# Editing a minibinder against Delftia acidovorans UreF

The target was the urease accessory protein UreF from Delftia acidovorans.

Target sequence: MADLSIQGLCALLHLASPQLPVGGFSYSQGLEAAIEHGLVTDAGTARTWIADALAHGFARCEAPLWLLLRRAWSAGDEGAVHEWNQWFIASRDSREARAETLQMGWSLHSLLRSVPWGGEAFAPRIAQLGALVEGAGLAYPTAFACACAAVDADEDHALLAYGFAWLENQVAAAIKAVPLGQVAGQSLLLALHPLLEQAVCEARRRASEAPPRLDTMLPQWSVLQARHEHQYSRLFRS

Starting minibinder sequence: ESLLEKAKKFHEEYDNYAETVIAQAEEEKKFTRKYGNGDKAKLKMFSDMISKVKKFRKKVDDKLAELEAQ

Folding the sequences together gives this model.
């Protein structure tokens, strides 16, 4: 494990910042819908929902996919970048979630080009992102993994930064929409730190398997279906 | 809240959930055909999920209609 330089840490903190102008999460792994439908009503149910999304959706699909993208960017493998980018876009659970990742990808590309990120040496990578934007579309994890390829940080620290940004967005959505108090939201975020570490480890395992193991979201939906059937039984047995 | 009001809430909640799950499973079938070499086991798994959700949606619809008729 390489040491994380001060410059590497600063760059990761920058990319993970909630002030990064990439747009807001509207379809945060179904959390807003779960709140709207009464499945998430307080800090406890928010913790359970977010923990499940982290362990099943993020750790088993998005995070290992992100690592595949990061490795493809590092290897200069344009074909693999394109293939995994398309896979991620196609894997979104709704038209709205697909639009979200494409909008965020576009916004991040625009930012990376404008500052510019990574200096002149990174310009070919920015052009590659532009080609994806002009073609079939650029997913947010694809753009983020690309930005991290210019950062003096190993893939574990970079994935952690991506995962923290994801997690902070889930908690911010809960604070606003449940709603939660700010302290309750920060306590929730703190409680989820160990699960984020576990998600990074799980993603590394999955991305390193031959072939890589990316799970669908079907187990998550099976749990939700069982909960609804239980609610039906409780409501109508009286 | 009355039983009828609770039933209407549950119906609306399940209906929205069901639409989301069915739409996602249909997209996953499209992905499997395009990128997964038409894996028949995955296609069947998604189709079974859709069928299960639709069947339960009908059960919820019927229960609400029963309560409204009272």
């Amino acid at each position: 494990m390489a040491d994380l330089s001060i410059q590497g840490l600063c760059a990761l903190l920058h990319l993970a910042s909630p002030q990064l102008p990439v747009g807001g999460f509207s379809y945060s792994q179904g959390l807003e819908a779960a709140i709207e439908h009464g499945l998430v009503t307080d800090a406890g149910t928010a913790r359970t929902w977010i923990a499940d999304a982290l362990a099943h959706g993020f750790a088993r699909c998005e995070a290992p996919l992100w690592l595949l993208l990061r490795r493809a960017w590092s290897a200069g493998d344009e074909g693999a970048v394109h293939e995994w980018n398309q896979w991620f876009i196609a894997s979104r659970d709704s038209r709205e979630a697909r639009a979200e990742t494409l909008q965020m990808g576009w916004s991040l590309h625009s930012l990376l080009r404008s500052v510019p990120w990574g200096g002149e040496a990174f310009a070919p990578r920015i052009a590659q992102l532009g080609a994806l934007v002009e073609g079939a579309g650029l997913a947010y994890p694809t753009a983020f993994a690309c930005a991290c390829a210019a950062v003096d940080a190993d893939e574990d620290h970079a994935l952690l930064a991506y995962g923290f940004a994801w997690l902070e967005n889930q908690v911010a959505a809960a604070i606003k929409a449940v709603p939660l108090g700010q302290v309750a939201g920060q306590s929730l975020l703190l409680a989820l730190h160990p699960l984020l570490e576990q998600a990074v480890c799980e993603a590394r395992r999955r991305a390193s398997e031959a072939p890589p193991r990316l799970d669908t979201m079907l187990p998550q939906w099976s749990v939700l279906q069982a909960r609804h059937e239980h609610q039906y039984s409780r409501l109508f047995r009286s | 809240e009355s039983l009828l009001e609770k039933a209407k809430k549950f119906h609306e909640e399940y209906d929205n959930y069901a639409e989301t799950v069915i739409a996602q499973a249909e997209e996953e079938k499209k992905f499997t055909r395009k990128y997964g070499n038409g894996d028949k086991a995955k296609l069947k798994m998604f189709s079974d999920m859709i069928s299960k959700v639709k069947k339960f949606r009908k059960k919820v619809d019927d229960k609400l209609a029963e309560l409204e008729a009272q």

All structures here were computed rather than measured, so every effect on binding is a prediction.

## 1. V21→F

The edit V21→F enlarged a hydrophobic side chain on the binder's first helix. V21 had no assignable partners, because the starting design could not be placed reliably on the target. Predicted binding was about the same, and the starting sequence remained the working design. The variant's placement was also uncertain.

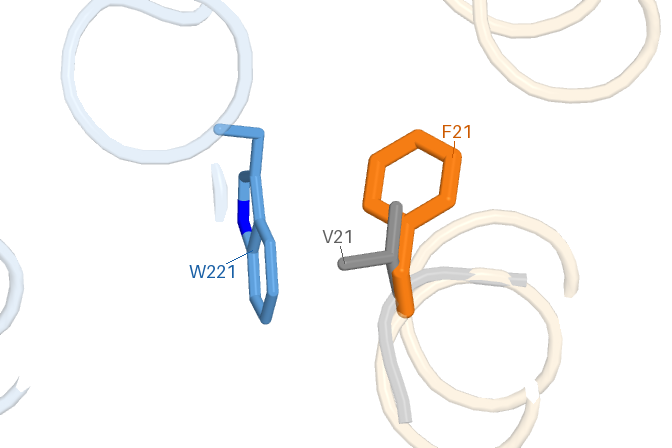
V21→F near target W221, with the old binder laid onto the new pose, the old side chain gray, the new one orange and the target blue. Here and below, any dashes link polar atoms that lie close in one sampled model; the discussion ignores those that don't recur across predictions.

## 2. F10→S

F10→S replaced an aromatic ring on the first helix, its partners likewise unknown, with a small polar group. The variant was predicted to bind worse and was dropped. It too lacked a dependable pose, so no contacts explained the loss.

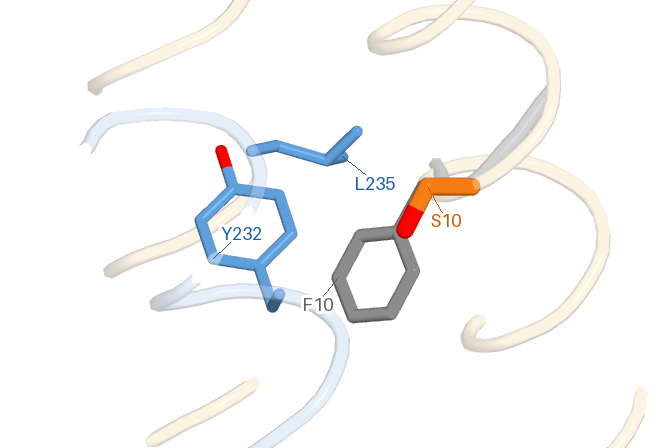
F10→S near target Y232 and L235, with the old binder overlaid on the new pose.

## 3. Y17→F

Y17→F removed the hydroxyl from a first-helix tyrosine that had no defined contacts. This variant was predicted to bind slightly more tightly and became the working design.

The binder now had a defined position, with F17 against target L224, Q225 and H228. A plain ring probably suited this helical patch because it could cover nonpolar surface without the cost of taking a hydroxyl out of water.

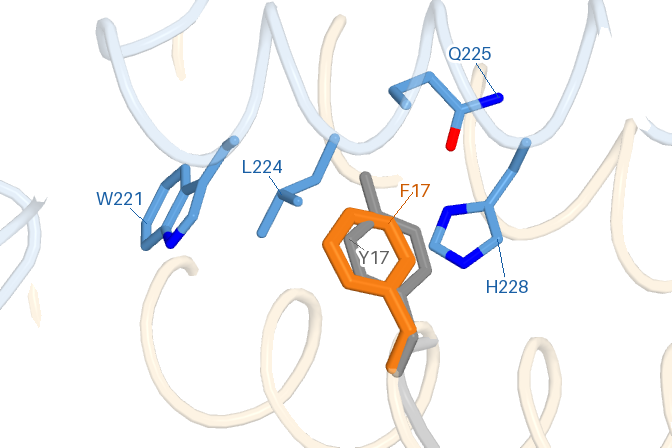
Y17→F among target W221, L224, Q225 and H228, with the old binder overlaid on the new pose.

## 4. A25→Y and F56→H

This variant combined A25→Y on the first helix with F56→H on the second. A25 had touched target W221, while F56 had rested against target H228, E229 and Y232. The pair was predicted to bind more weakly, and neither edit was kept.

The pose became uncertain again. Tyrosine may have been too bulky for alanine's place, or histidine too polar for phenylalanine's, but the effects could not be separated.

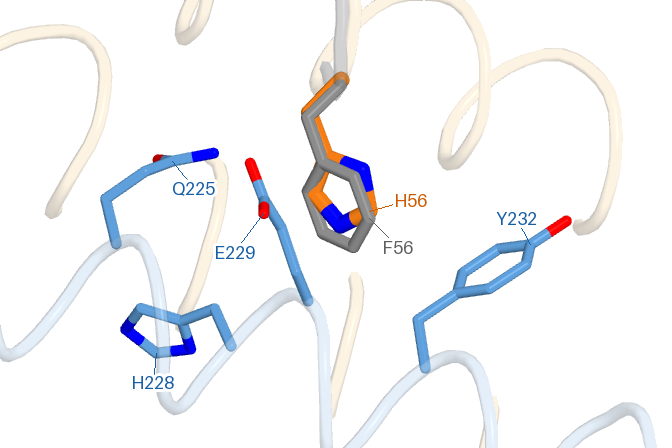
F56→H near target Q225, H228, E229 and Y232, with the old binder overlaid on the new pose.

## 5. A7→L

A7→L added bulk where the first helix met target F236. Predicted binding hardly moved, and the working design kept alanine. The variant could not be positioned with confidence, leaving no evidence that leucine made useful extra contact.

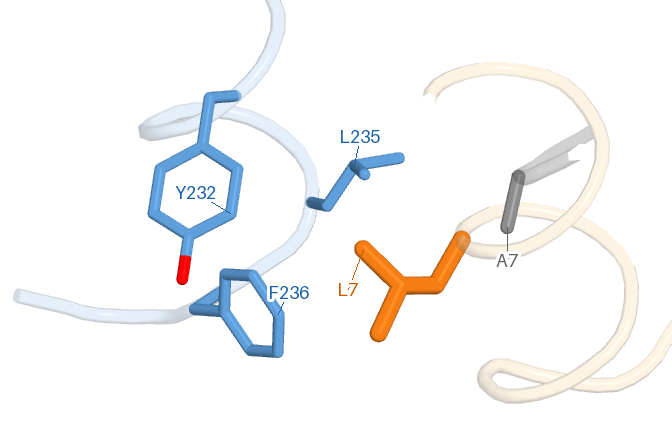
A7→L beside target Y232, L235 and F236.

## 6. E68→L

Near the end of the second helix, E68→L replaced a glutamate that had no lasting contact with the target. The variant was predicted to bind about as well and was not retained.

L68 found no steady partner either. The pose shifted, bringing binder N16 and E19 against target R95, with a hydrogen bond from N16, but for no apparent net benefit.

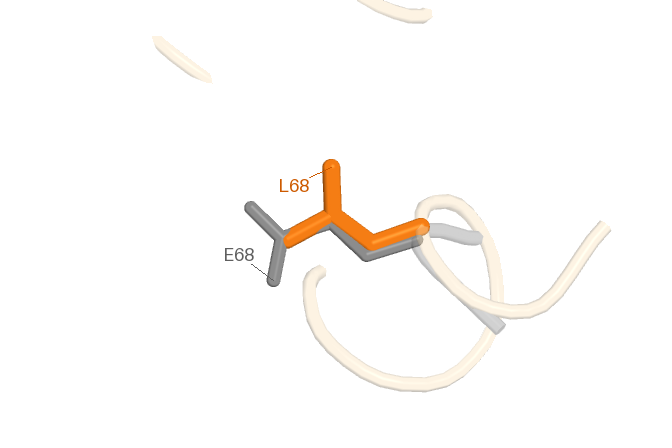
E68→L, with the old binder overlaid on the new pose and no target residue close enough to draw.

## 7. T32→M

T32→M lengthened a first-helix side chain that had not consistently touched the target. Predicted binding was essentially unchanged, so threonine stayed.

M32 also remained off the interface. In a shifted pose, binder D15 formed a salt bridge with target R95 and binder N16 met target S94. Binder E12, however, approached the similarly negative target E96, which may have offset those gains.

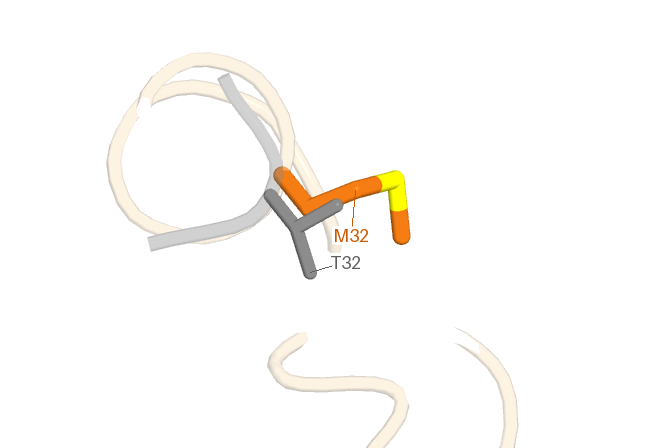
T32→M, with the old binder overlaid on the new pose and no target residue within drawing range.

## 8. F31→V and L67→Y

F31→V shrank a first-helix residue lying against target R98, and L67→Y enlarged a second-helix residue touching target F236. The variant was predicted to bind worse, though with some doubt, and was set aside.

No reliable pose remained. Losing the ring at 31 or crowding the contact at 67 could have unsettled the binder, but neither edit was tested alone.

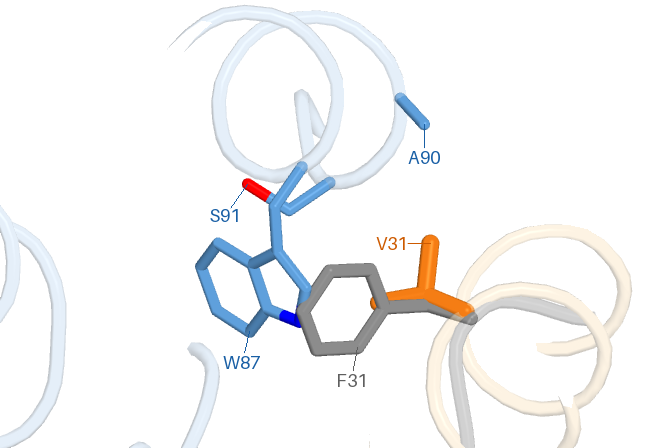
F31→V near target W87, A90 and S91, with the old binder overlaid on the new pose.

## 9. F46→L and A69→S

Both F46→L and A69→S lay on the second helix. F46 had leaned on target W221, whereas A69 had no regular partner. Together the edits gave slightly tighter predicted binding, and both entered the working design.

L46 only grazed target L218, and S69 made no steady contact. The binder shifted so that its M45 met target S91 and its K42 hydrogen-bonded to the backbone of target R92, although K42 also neared the positive target R98. The smaller leucine may have allowed this resettling, but the gain could be assigned only to the pair.

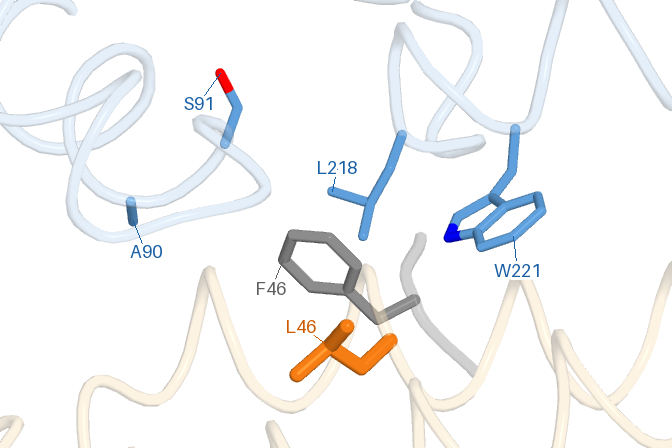
F46→L near target A90, S91, L218 and W221.

## 10. E27→M

E27→M exchanged a charged first-helix residue with no stable target contact for a flexible hydrophobic one. The variant was predicted to bind far more tightly and became the working design.

M27 settled against target W87 and A90. Methionine can mould itself to an indole ring and a methyl group, whereas glutamate favors water, which probably explained much of the gain. The pose also moved: binder D15 gained a salt bridge to target R95, and binder N16 touched that arginine and hydrogen-bonded to its backbone. In exchange, binder V21 and Q24 left target W221, and binder E28 lost its salt bridge to target R98.

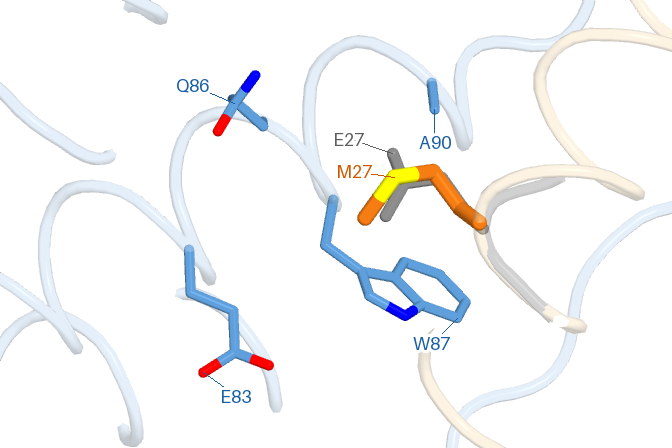
E27→M beside target E83, Q86, W87 and A90, with the old binder overlaid on the new pose.

## 11. F17→N

F17→N put a small amide in place of the ring that now contacted target M217, L224, Q225 and H228. Weaker binding was predicted, and F17 stayed.

N17 hydrogen-bonded to target H228 but gave up the ring's packing. Binder Q24 also lost its links to target T216 and the M217 backbone, while binder V21 and F56 reached target W221 and H228, respectively. The new interactions apparently could not replace the nonpolar coverage and the Q24 bonds.

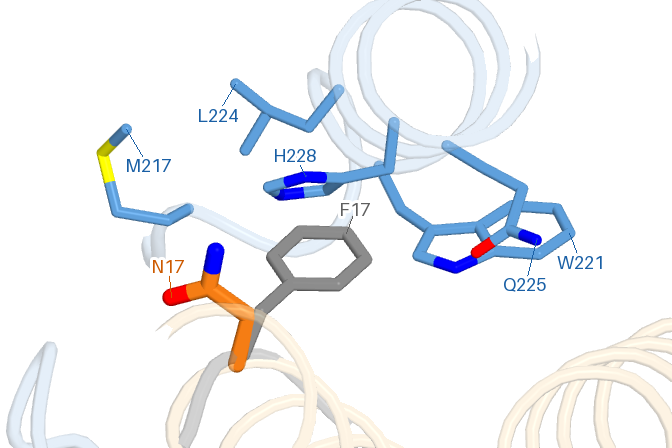
F17→N among target M217, W221, L224, Q225 and H228.

## 12. F17→Q

F17→Q placed a longer amide where the ring had met the same target patch. This variant was also predicted to bind more weakly than the working design and was discarded.

Q17 reached target L224 and hydrogen-bonded to H228, and binder V21 and F56 gained the same contacts as with asparagine. Binder L3 lost target L235, binder N16 no longer lay against target R95, and binder Q24 lost its hydrogen bond to target T216. Even with extra reach, an amide seemed a poor substitute for a broad hydrophobic face.

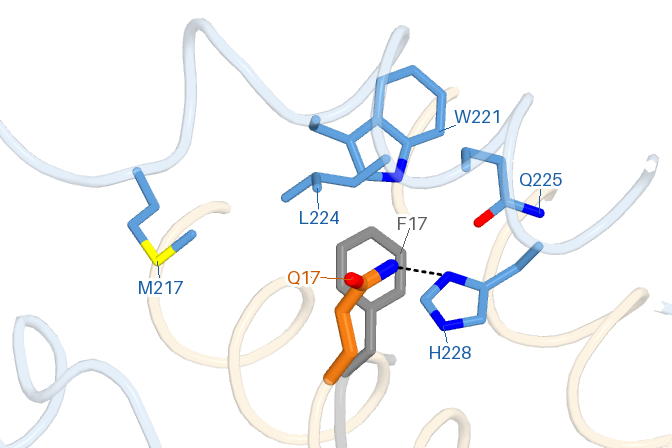
F17→Q among target M217, W221, L224, Q225 and H228.

## 13. F17→W and L46→M

F17→W enlarged the ring facing target M217, L224, Q225 and H228, while L46→M altered a residue that just brushed target L218. The combination was predicted to bind worse and was not carried forward.

W17 kept the ring's partners, added target W221 and hydrogen-bonded to target Q225. M46 stayed marginal, and binder V21 gained target M217. These contacts did not explain the decline. The indole may have fitted with strain, though methionine could also have contributed.

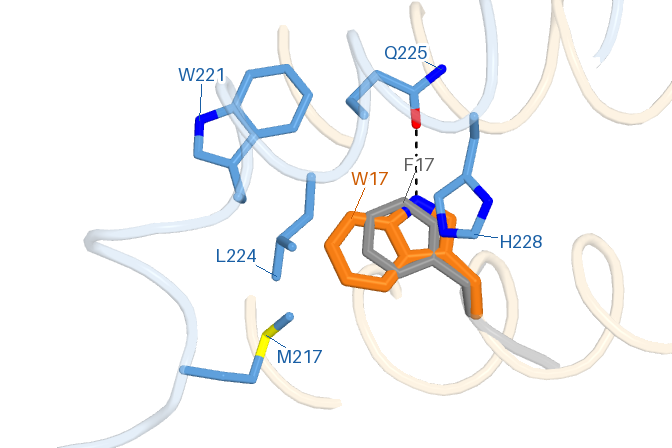
F17→W among target M217, W221, L224, Q225 and H228.

## 14. M27→W and K63→I

M27→W changed the residue on target W87 and A90, and K63→I changed a second-helix lysine lying along target Y232 and F236. Predicted binding stayed about level, so the working design was unchanged.

Both new residues kept the old partners, and W27 added target Q86. Binder E28 reached target W87, binder L3 left target L235, and binder R57 moved away from the like charge of target R95. Both sites seemed to accept other sources of nonpolar surface, unless opposing effects had cancelled.

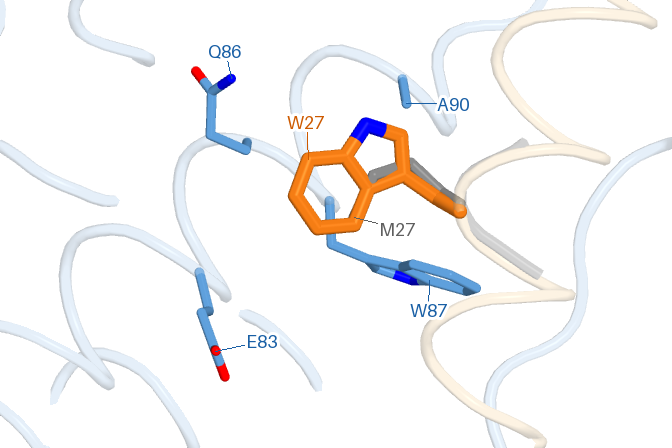
M27→W beside target E83, Q86, W87 and A90.

## 15. S47→D

S47→D added negative charge at a second-helix position without a persistent target partner. It made little difference to predicted binding and was not adopted. D47 likewise stayed clear of the target, probably why the charge mattered little. Elsewhere, binder M27 gained target S91, and binder Q24 lost its packing against target T216.

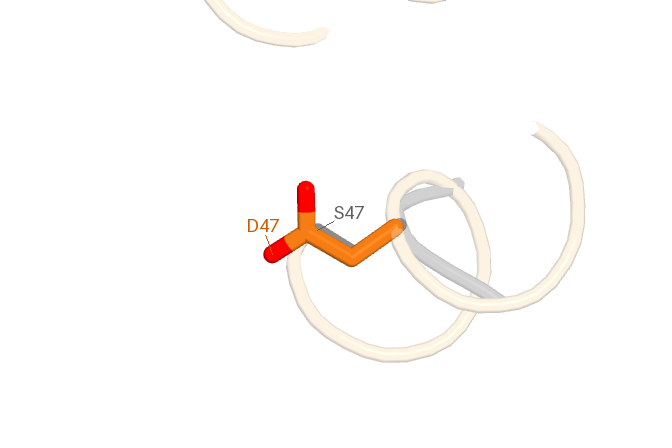
S47→D, with no target residue near enough to draw.

## 16. F17→Y and Q24→R

F17→Y restored the hydroxyl on the ring facing target M217, L224, Q225 and H228, and Q24→R replaced a first-helix glutamine. Q24 had nestled among target S91, T216, M217 and L218, hydrogen-bonding to T216 and to the backbones of S91, R92 and M217. The variant was predicted to bind more weakly, and both edits were dropped.

Y17 touched target L224 and H228 and hydrogen-bonded to Q225 and the backbones of W221 and Q225. R24 bonded to the backbones of target S91, R92 and T216 and formed a salt bridge with D93, but lacked glutamine's close packing. Binder V53 also left target W221. The new polar links apparently did not repay the lost fit, although neither edit could be blamed alone.

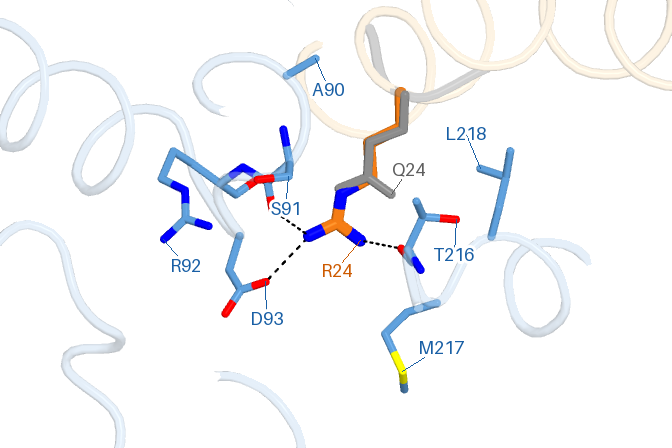
Q24→R among target A90, S91, R92, D93, T216, M217 and L218.

## The final design

The best design was variant 10, which carried Y17→F, E27→M, F46→L and A69→S. It was predicted to bind far better than the start, with a confidently modelled interface.

Final sequence: ESLLEKAKKFHEEYDNFAETVIAQAEMEKKFTRKYGNGDKAKLKMLSDMISKVKKFRKKVDDKLAELESQ

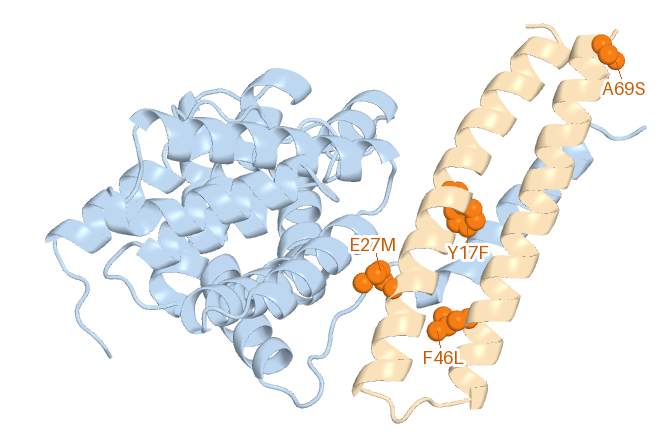
The whole final complex, with the target pale blue, the binder pale orange and the side chains that differ from the start as orange spheres.

## What this target wants from a binder

The predictions favored hydrophobic side chains at two first-helix positions. Methionine at binder 27, covering target W87 and A90, gave the largest gain, and tryptophan was tolerated there in a paired edit. At binder 17, facing target M217, L224, Q225 and H228, phenylalanine fared slightly better than tyrosine and plainly better than asparagine or glutamine.

Other features appeared in the final model without being tested singly. Binder Q24 used its neutral amide to bridge the target segments around S91 and T216. Acidic binder E12, D15 and E19 paired with target R95, and E19 also with R98. Binder F10, F31, F56 and L67 supplied nonpolar contact, F31 with target W84 and W87 and the others along target H228 to F236, while binder M49 and V53 covered target W221.

The predictions argued against trading close nonpolar fit for hydrogen bonds, especially at binder 17, and a larger ring there, paired with L46→M, also lost ground despite added contacts. Single edits off the interface, at binder 32, 47 and 68, offered no clear predicted gain.